# Refining a minibinder against L-2-amino-thiazoline-4-carboxylic acid hydrolase

The starting design is a 63-residue minibinder that lays two helices against a largely helical surface of L-2-amino-thiazoline-4-carboxylic acid hydrolase from Desulfobacterales. All structures and binding effects described here are computed, not measured.

Target sequence: MEQAIPIEECAKQRLQVLVYAFTLFTKNLMEEGVDREKVKRASDKVWTIMGGLAAEQMKPLFGESITIASLEQVGAIAEQVHGIEVKRETSESGIRTEFIECPWQKATTELNVPKDWRFCATGHVAFTETLFKGLNPKSSYKLTKAMPDGDQICEGITSV

Starting design: GRLLSPSEFLSKAVKQFREAFEEFAEEDGDDPDTDSYIFFGFLFFFLYFLLYFYDVILRFLRR

Predicted structure:
């Protein structure tokens, strides 16, 4: 049997495995007594590197003029890579992104990770701000609502 | 700018991770074995994740 499931579903399953493994790794560090702030600092640094590398790879795709419409497309690619389902409202002045489905939130919930051990909000900002700034230094990104902080959804605001 | 080959992309990623580890170890300074374990554990998972990201970009180009 050459292929039991579609390629797209296989990619989704691989993402889920990686998200679970990552979540277990960070949970286990803190269960073994590694300082929470040290794990957070390392996580944020790594997400920052990821954002910068993503920006370098995406620059050739969008040319010299990075607009709010360009950042909308960039965000959509990043969300697809991270398995995140969103609703988006885009205007001339900015983008409001509502994060509907997040495998990172699901994994932390399913693996019973305490909320104060969850760094997805700061990692998300580190990645996304670095990515957008790397493409357009005038851009700004804020996470205005975060589920680890007790909100019902995550919400981000992008402006230029 | 041009799209980097997979080997160029990975080499650049490893270089940036190494530089960030040196900064992280300088900031913390107390337990280099634990620092090394944390950071290179993240590096291991994120190298696989970066390859997924690279594959998505290549698929986007071919639409």
């Amino acid at each position: 049997m050459e292929q039991a499931i579609p390629i797209e579903e296989c990619a989704k399953q691989r993402l889920q495995v990686l998200v679970y493994a990552f979540t277990l790794f960070t949970k286990n560090l803190m269960e073994e007594g590694v300082d929470r702030e040290k794990v957070k600092r390392a996580s944020d640094k790594v997400w920052t590197i990821m954002g910068g590398l993503a920006a370098e790879q995406m620059k050739p795709l969008f040319g010299e003029s990075i607009t709010i419409a360009s950042l909308e497309q960039v965000g959509a690619i990043a969300e697809q890579v991270h398995g995140i389902e969103v609703k988006r409202e885009t205007s001339e002045s900015g983008i409001r992104t509502e994060f509907i489905e997040c495998p990172w939130q699901k994994a932390t919930t399913e693996l019973n990770v305490p909320k104060d051990w969850r760094f997805c909000a700061t990692g998300h900002v580190a990645f996304t701000e670095t990515l957008f700034k790397g493409l357009n230094p005038k851009s700004s990104y804020k996470l205005t609502k975060a589920m680890p902080d007790g909100d019902q959804i995550c919400e981000g605001i992008t402006s230029v | 700018g041009r799209l980097l080959s997979p080997s160029e992309f990975l080499s650049k990623a490893v270089k940036q991770f190494r530089e960030a580890f040196e900064e992280f170890a300088e900031e913390d300074g107390d337990d280099p074995d634990t620092d090394s374990y944390i950071f290179f554990g993240f590096l291991f998972f994120f190298l696989y994740f970066l390859l997924y990201f690279y594959d998505v970009i290549l698929r986007f180009l071919r639409r």

The binder's first helix forms salt bridges with target K38, R41, K45 and E56. Its second, rich in aromatic residues, covers a hydrophobic stretch that includes target F22, F25, V46, W47 and M50.

Each variant is built on and compared with the reference, the best design so far. Residues belong to the binder unless marked as the target's.

## Y52H

Y52, in the second helix, has no stable contact with the target. With histidine here, predicted affinity rises, and this variant becomes the reference. H52 hydrogen-bonds to target R14 and the backbone of target V81, and rests against target L15 and L18. The smaller ring probably places its polar atoms where tyrosine could not.

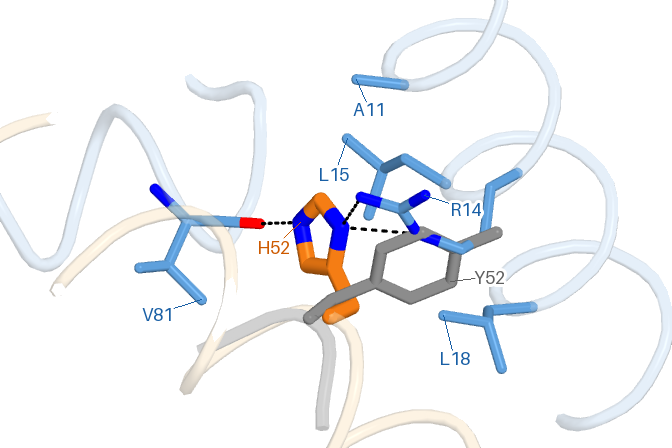
Y52H near target R14, L15, L18 and V81, with the old side chain gray, the new one orange and target residues blue. The close-ups each come from a single predicted structure, whose polar contacts are dashed; the discussion ignores those that don't recur across predictions.

## L3Y/F9L/L61K/R63K

L3 touches target Q57, F9 lies on target L53 and Q57, L61 meets target L61, and R63 has no steady partner. The variant is predicted to bind worse. Y3 only grazes the target and L9 loses target L53, so thinner packing may be responsible.

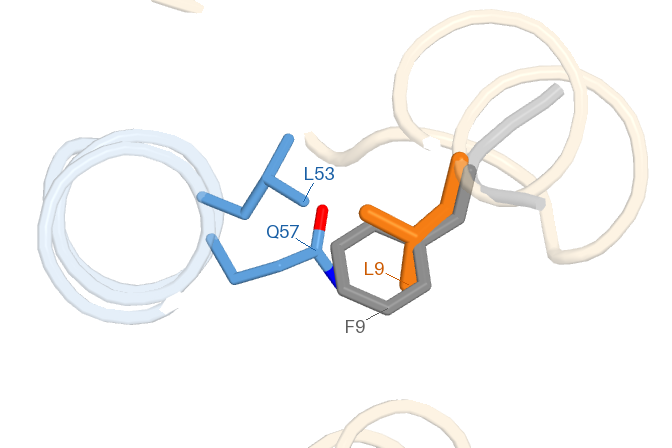
F9L beside target L53 and Q57.

## Y37E

Y37, early in the second helix, rests on target F25 and L29. Glutamate is predicted to bind better and is kept. E37 retains target L29 but sits near the like charge of target E32, so its own contacts do not explain the gain.

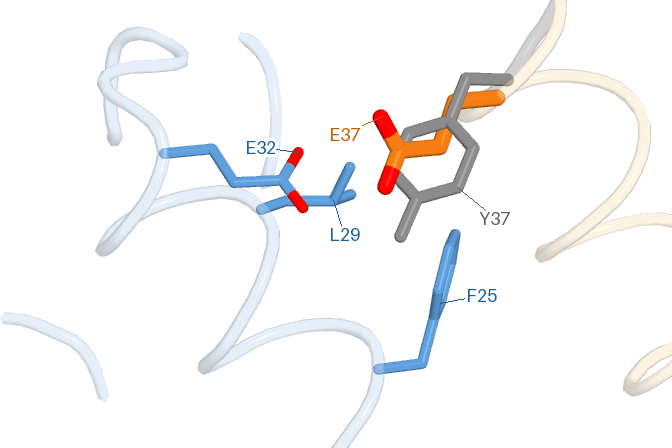
Y37E with target F25, L29 and E32.

## L4M/S11D/F49Y/F60Y

L4 contacts target Q57, S11 has no partner, F49 nestles among target W47, M50, V81, H82 and W104, and F60 touches target L61 and I77. Predicted affinity rises, and all four substitutions carry forward. Y49 hydrogen-bonds to target H82, while M4 adds target E56. The hydroxyl plausibly suits a polar spot in this hydrophobic patch, though its effect is not isolated.

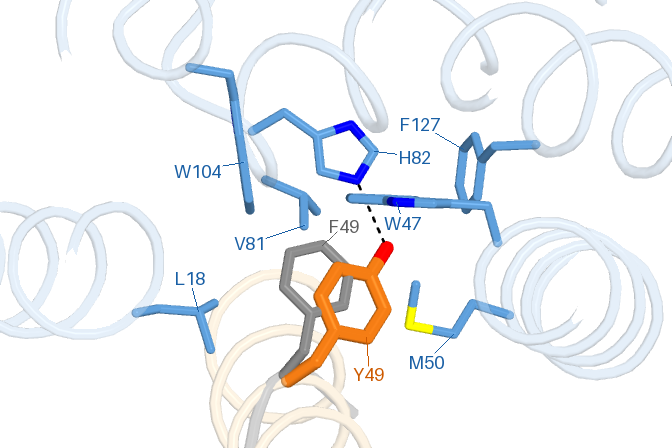
F49Y among target W47, M50, V81, H82 and W104.

## E23D

E23, in the first helix, forms a salt bridge with target K45. Shortening it leaves predicted affinity about the same, and the reference stands. D23 loses the bridge, which suggests that this pairing contributes little.

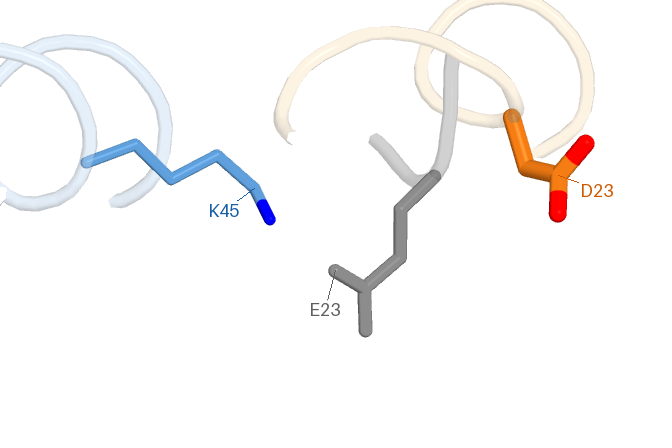
E23D beside target K45.

## F17L/D28N/F42L

F17 brushes target V46 and I49, D28 engages target K38 and R41, and F42 sits among target F25, T26, A42, S43 and V46. Together the substitutions lower predicted affinity. N28 trades the salt bridge to target R41 for a hydrogen bond, L42 covers less surface, and L17 remains peripheral. Their separate effects cannot be told apart here.

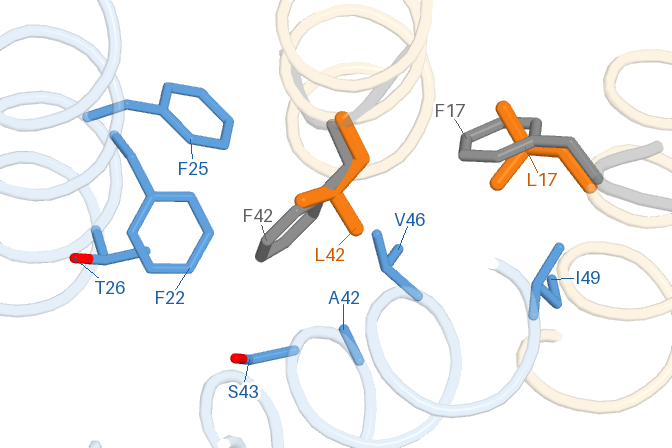
F42L and F17L with target F25, A42, V46 and I49.

## F21E/D30E/F42L/L61A

F21 lies on target A42 and V46, D30 pairs with target K38, F42 sits between target F25 and V46, and L61 meets target L61. Predicted binding hardly changes, so the reference stays. Packing shrinks at positions 21, 42 and 61, but E30 keeps its salt bridge, and new ones from E27 and D28 may compensate.

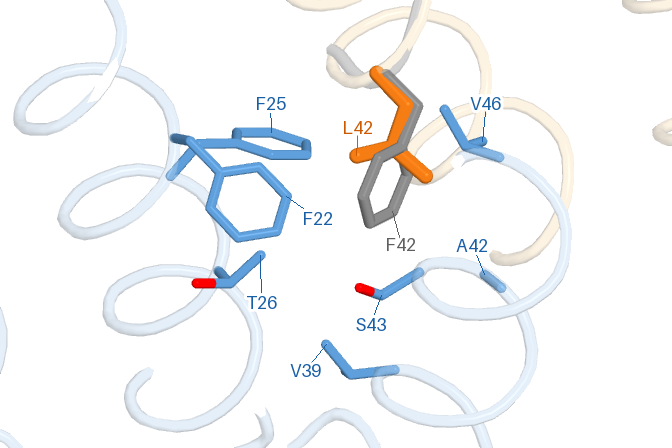
F42L amid target F22, F25, A42 and V46.

## R2Q/G29D/F42T

Loop residues R2 and G29 skim target P60 and K38 respectively, while F42 spans target F25 to V46. This variant is predicted to bind about as well as the reference and is not adopted. T42 touches only target V46, implying that an aromatic ring is dispensable here.

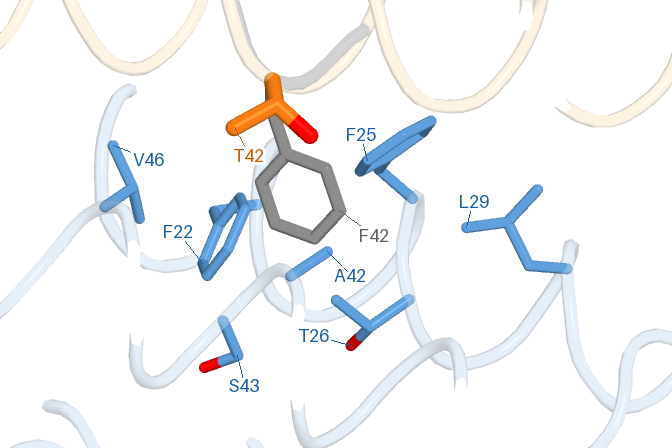
F42T with target F25, A42 and V46.

## E23R

This substitution reverses the charge of E23, which pairs with target K45. Predicted affinity holds level, and E23 stays. R23 finds no lasting contact, perhaps because its flexible side chain can turn away from the lysine.

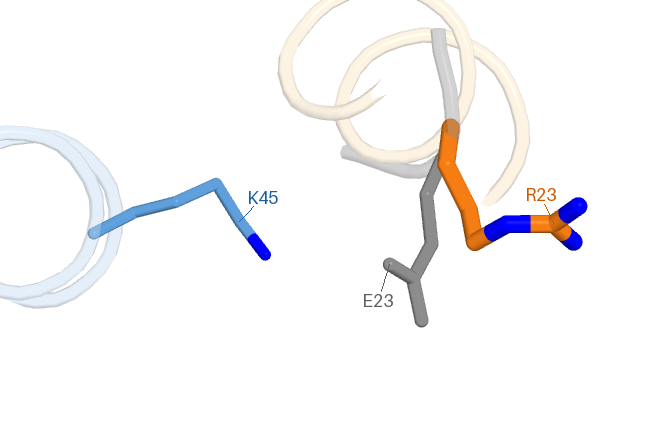
E23R near target K45.

## F45Y

F45, midway along the second helix, is surrounded by target L18, F22, V46, W47, M50 and W104. Adding a hydroxyl makes predicted affinity fall sharply. Y45 shifts toward target F25 and hydrogen-bonds to the backbone of target A21. Burying a polar group is costly, which probably drives the ring out of its hydrophobic pocket.

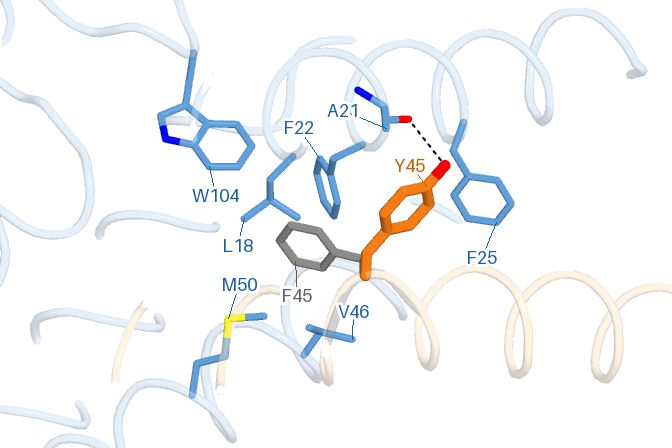
F45Y among target L18, A21, F22, F25 and W104.

## R2N/E37L/I38S

R2 grazes target P60, E37 touches target L29, and I38 lies against target L29 and K38. The variant is predicted to bind far worse, and it cannot be placed reliably on the target. Lost hydrophobic packing at position 38 is one possible cause.

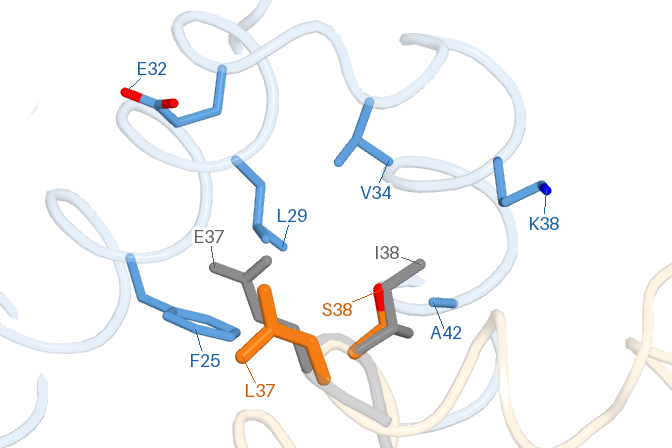
I38S and E37L near target L29, E32 and K38.

## E37N/I38D/F42R/Y54N

E37 and I38 share target L29, F42 rests by target F25 and V46, and Y54 brushes target Q57. Predicted affinity drops steeply, leaving the binding geometry uncertain. Charges at positions 38 and 42 probably suit this nonpolar surface poorly, although neither is tested alone.

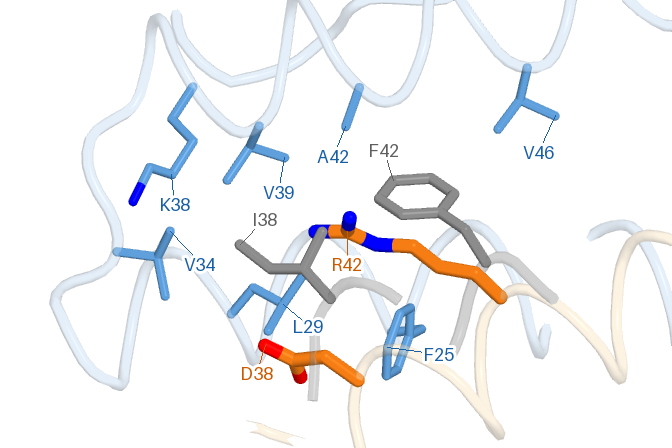
F42R and I38D with target F25, L29, K38 and V46.

## A13G/F42L/F53I

A13 touches target L53, F42 occupies its site by target F25, and F53 contacts target A54, Q57, M58 and V81. The combination is predicted to bind better and becomes the reference. G13 nearly loses contact, L42 picks up target F22, and I53 meets target M50 and F127. Nearby, Y49 gains target L15 and W47. Smaller side chains may let the helix settle differently, but F42L has now accompanied three different outcomes and cannot take the credit.

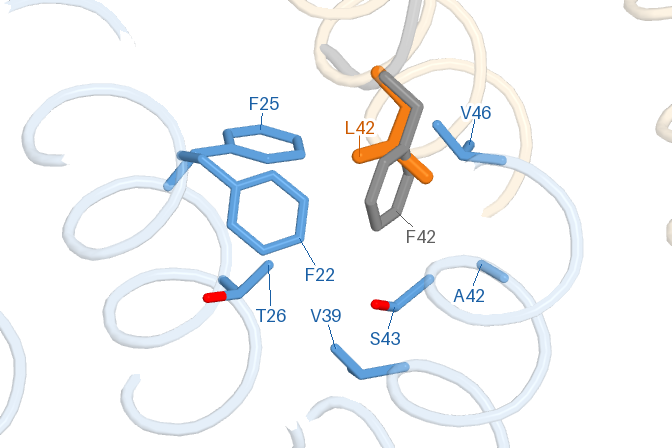
F42L surrounded by target F22, F25, A42 and V46.

## R2S/K12R/D55Y

R2 skims target P60, K12 lies on target L53 and pairs with target E56, and D55 forms a salt bridge with target R14. A large fall in predicted affinity follows. R12 keeps its bridge but loses its packing, and Y55 scarcely reaches target R14. Either loss could matter.

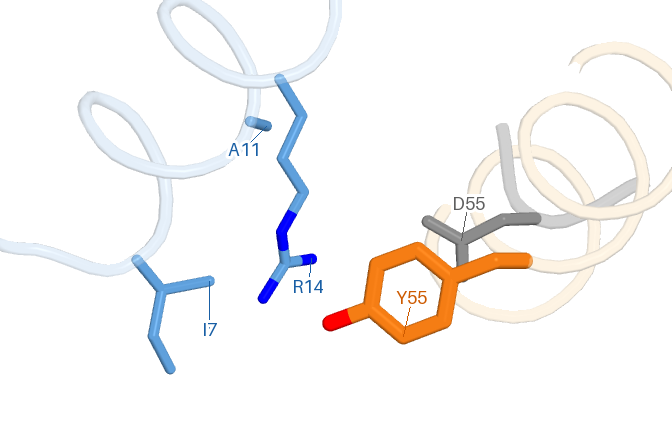
D55Y near target I7, A11 and R14.

## G1S/Y48D/L51D

G1 and Y48 make glancing contact with target P60 and L18 respectively, and L51 has no stable partner. Predicted affinity rises, making this the reference. D48 and D51, one helical turn apart, both form salt bridges with target R14, while H52 loses its hydrogen bond to it. Charge complementarity is the likely benefit.

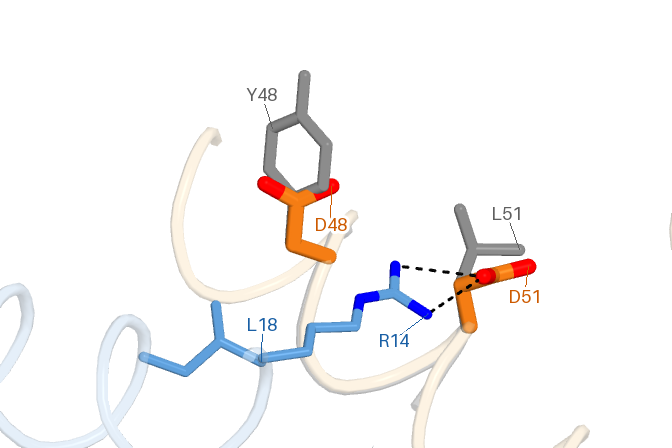
Y48D and L51D with target R14 and L18.

## T34E

T34 rests on V34 in a target loop. With glutamate, predicted binding is essentially unchanged, so threonine remains. E34 gains a salt bridge to target K38 as D28 loses its own, apparently an even exchange.

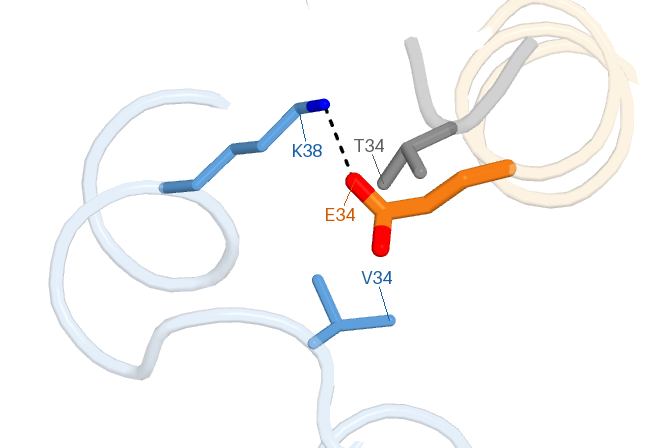
T34E beside target V34 and K38.

## Q16L/D28N/G29P

Q16 touches target I49, D28 pairs with target K38 and R41, and G29 has no steady contact. Predicted affinity stays about level, and the reference is retained. L16 adds packing against target L53, possibly offsetting the salt bridges lost at position 28.

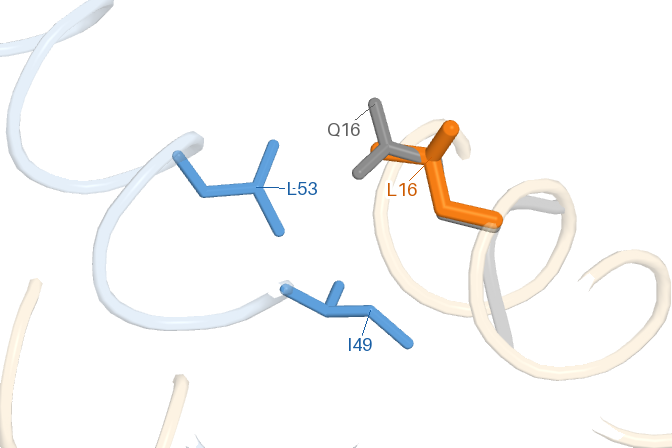
Q16L with target I49 and L53.

## A20R/I38H/G41N

A20 lightly contacts target K45 and I49, I38 sits on target L29 and K38, and G41 lies just within reach of target F25. The variant is predicted to bind far worse, with no dependable bound arrangement. Crowding at the two small positions or added polarity at position 38 could explain this.

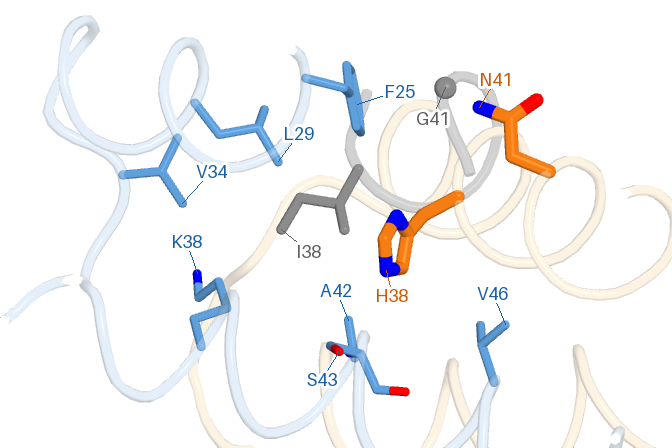
I38H and G41N laid onto the reference pose, near target F25, L29 and K38.

## The final design

The best design is the G1S/Y48D/L51D variant, which also inherits Y52H, Y37E, L4M/S11D/F49Y/F60Y and A13G/F42L/F53I. It is predicted to bind far better than the start, and its interface is modelled with confidence.

Final sequence: SRLMSPSEFLDKGVKQFREAFEEFAEEDGDDPDTDSEIFFGLLFFFLDYLDHIYDVILRYLRR

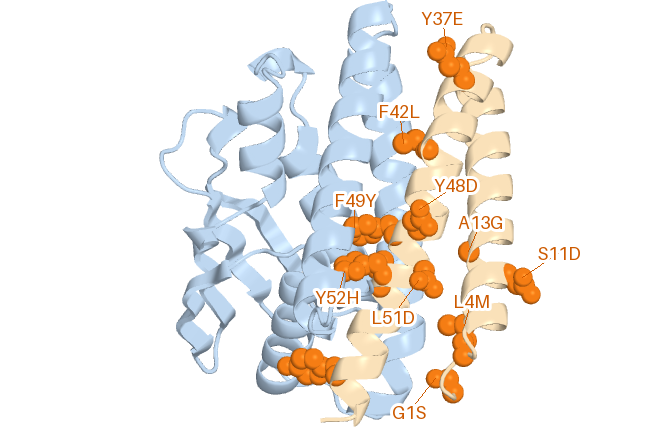
The final complex, with the target pale blue, the binder pale orange and side chains that differ from the start as orange spheres.

## What this target wants

The predictions favor a helix with a hydrophobic center and carefully placed polar groups. Position 45 prefers phenylalanine to tyrosine against target L18, F22, W47 and W104. Position 38 appears to need a hydrophobic residue such as isoleucine, although its replacements always came with other substitutions. Position 42 can accept smaller uncharged side chains, and the favored design pairs leucine there with isoleucine at 53.

Beside this center, the predictions favor Y49 and H52 as hydrogen-bond partners around target V81 and H82, and aspartates at 48, 51 and 55 around target R14. Salt bridges to target K38, R41 and K45 appear more interchangeable. The changes to avoid are a hydroxyl at 45 and, less certainly, polar residues at 38, a charge at 42, added bulk at 20 or 41, and replacement of K12 or D55.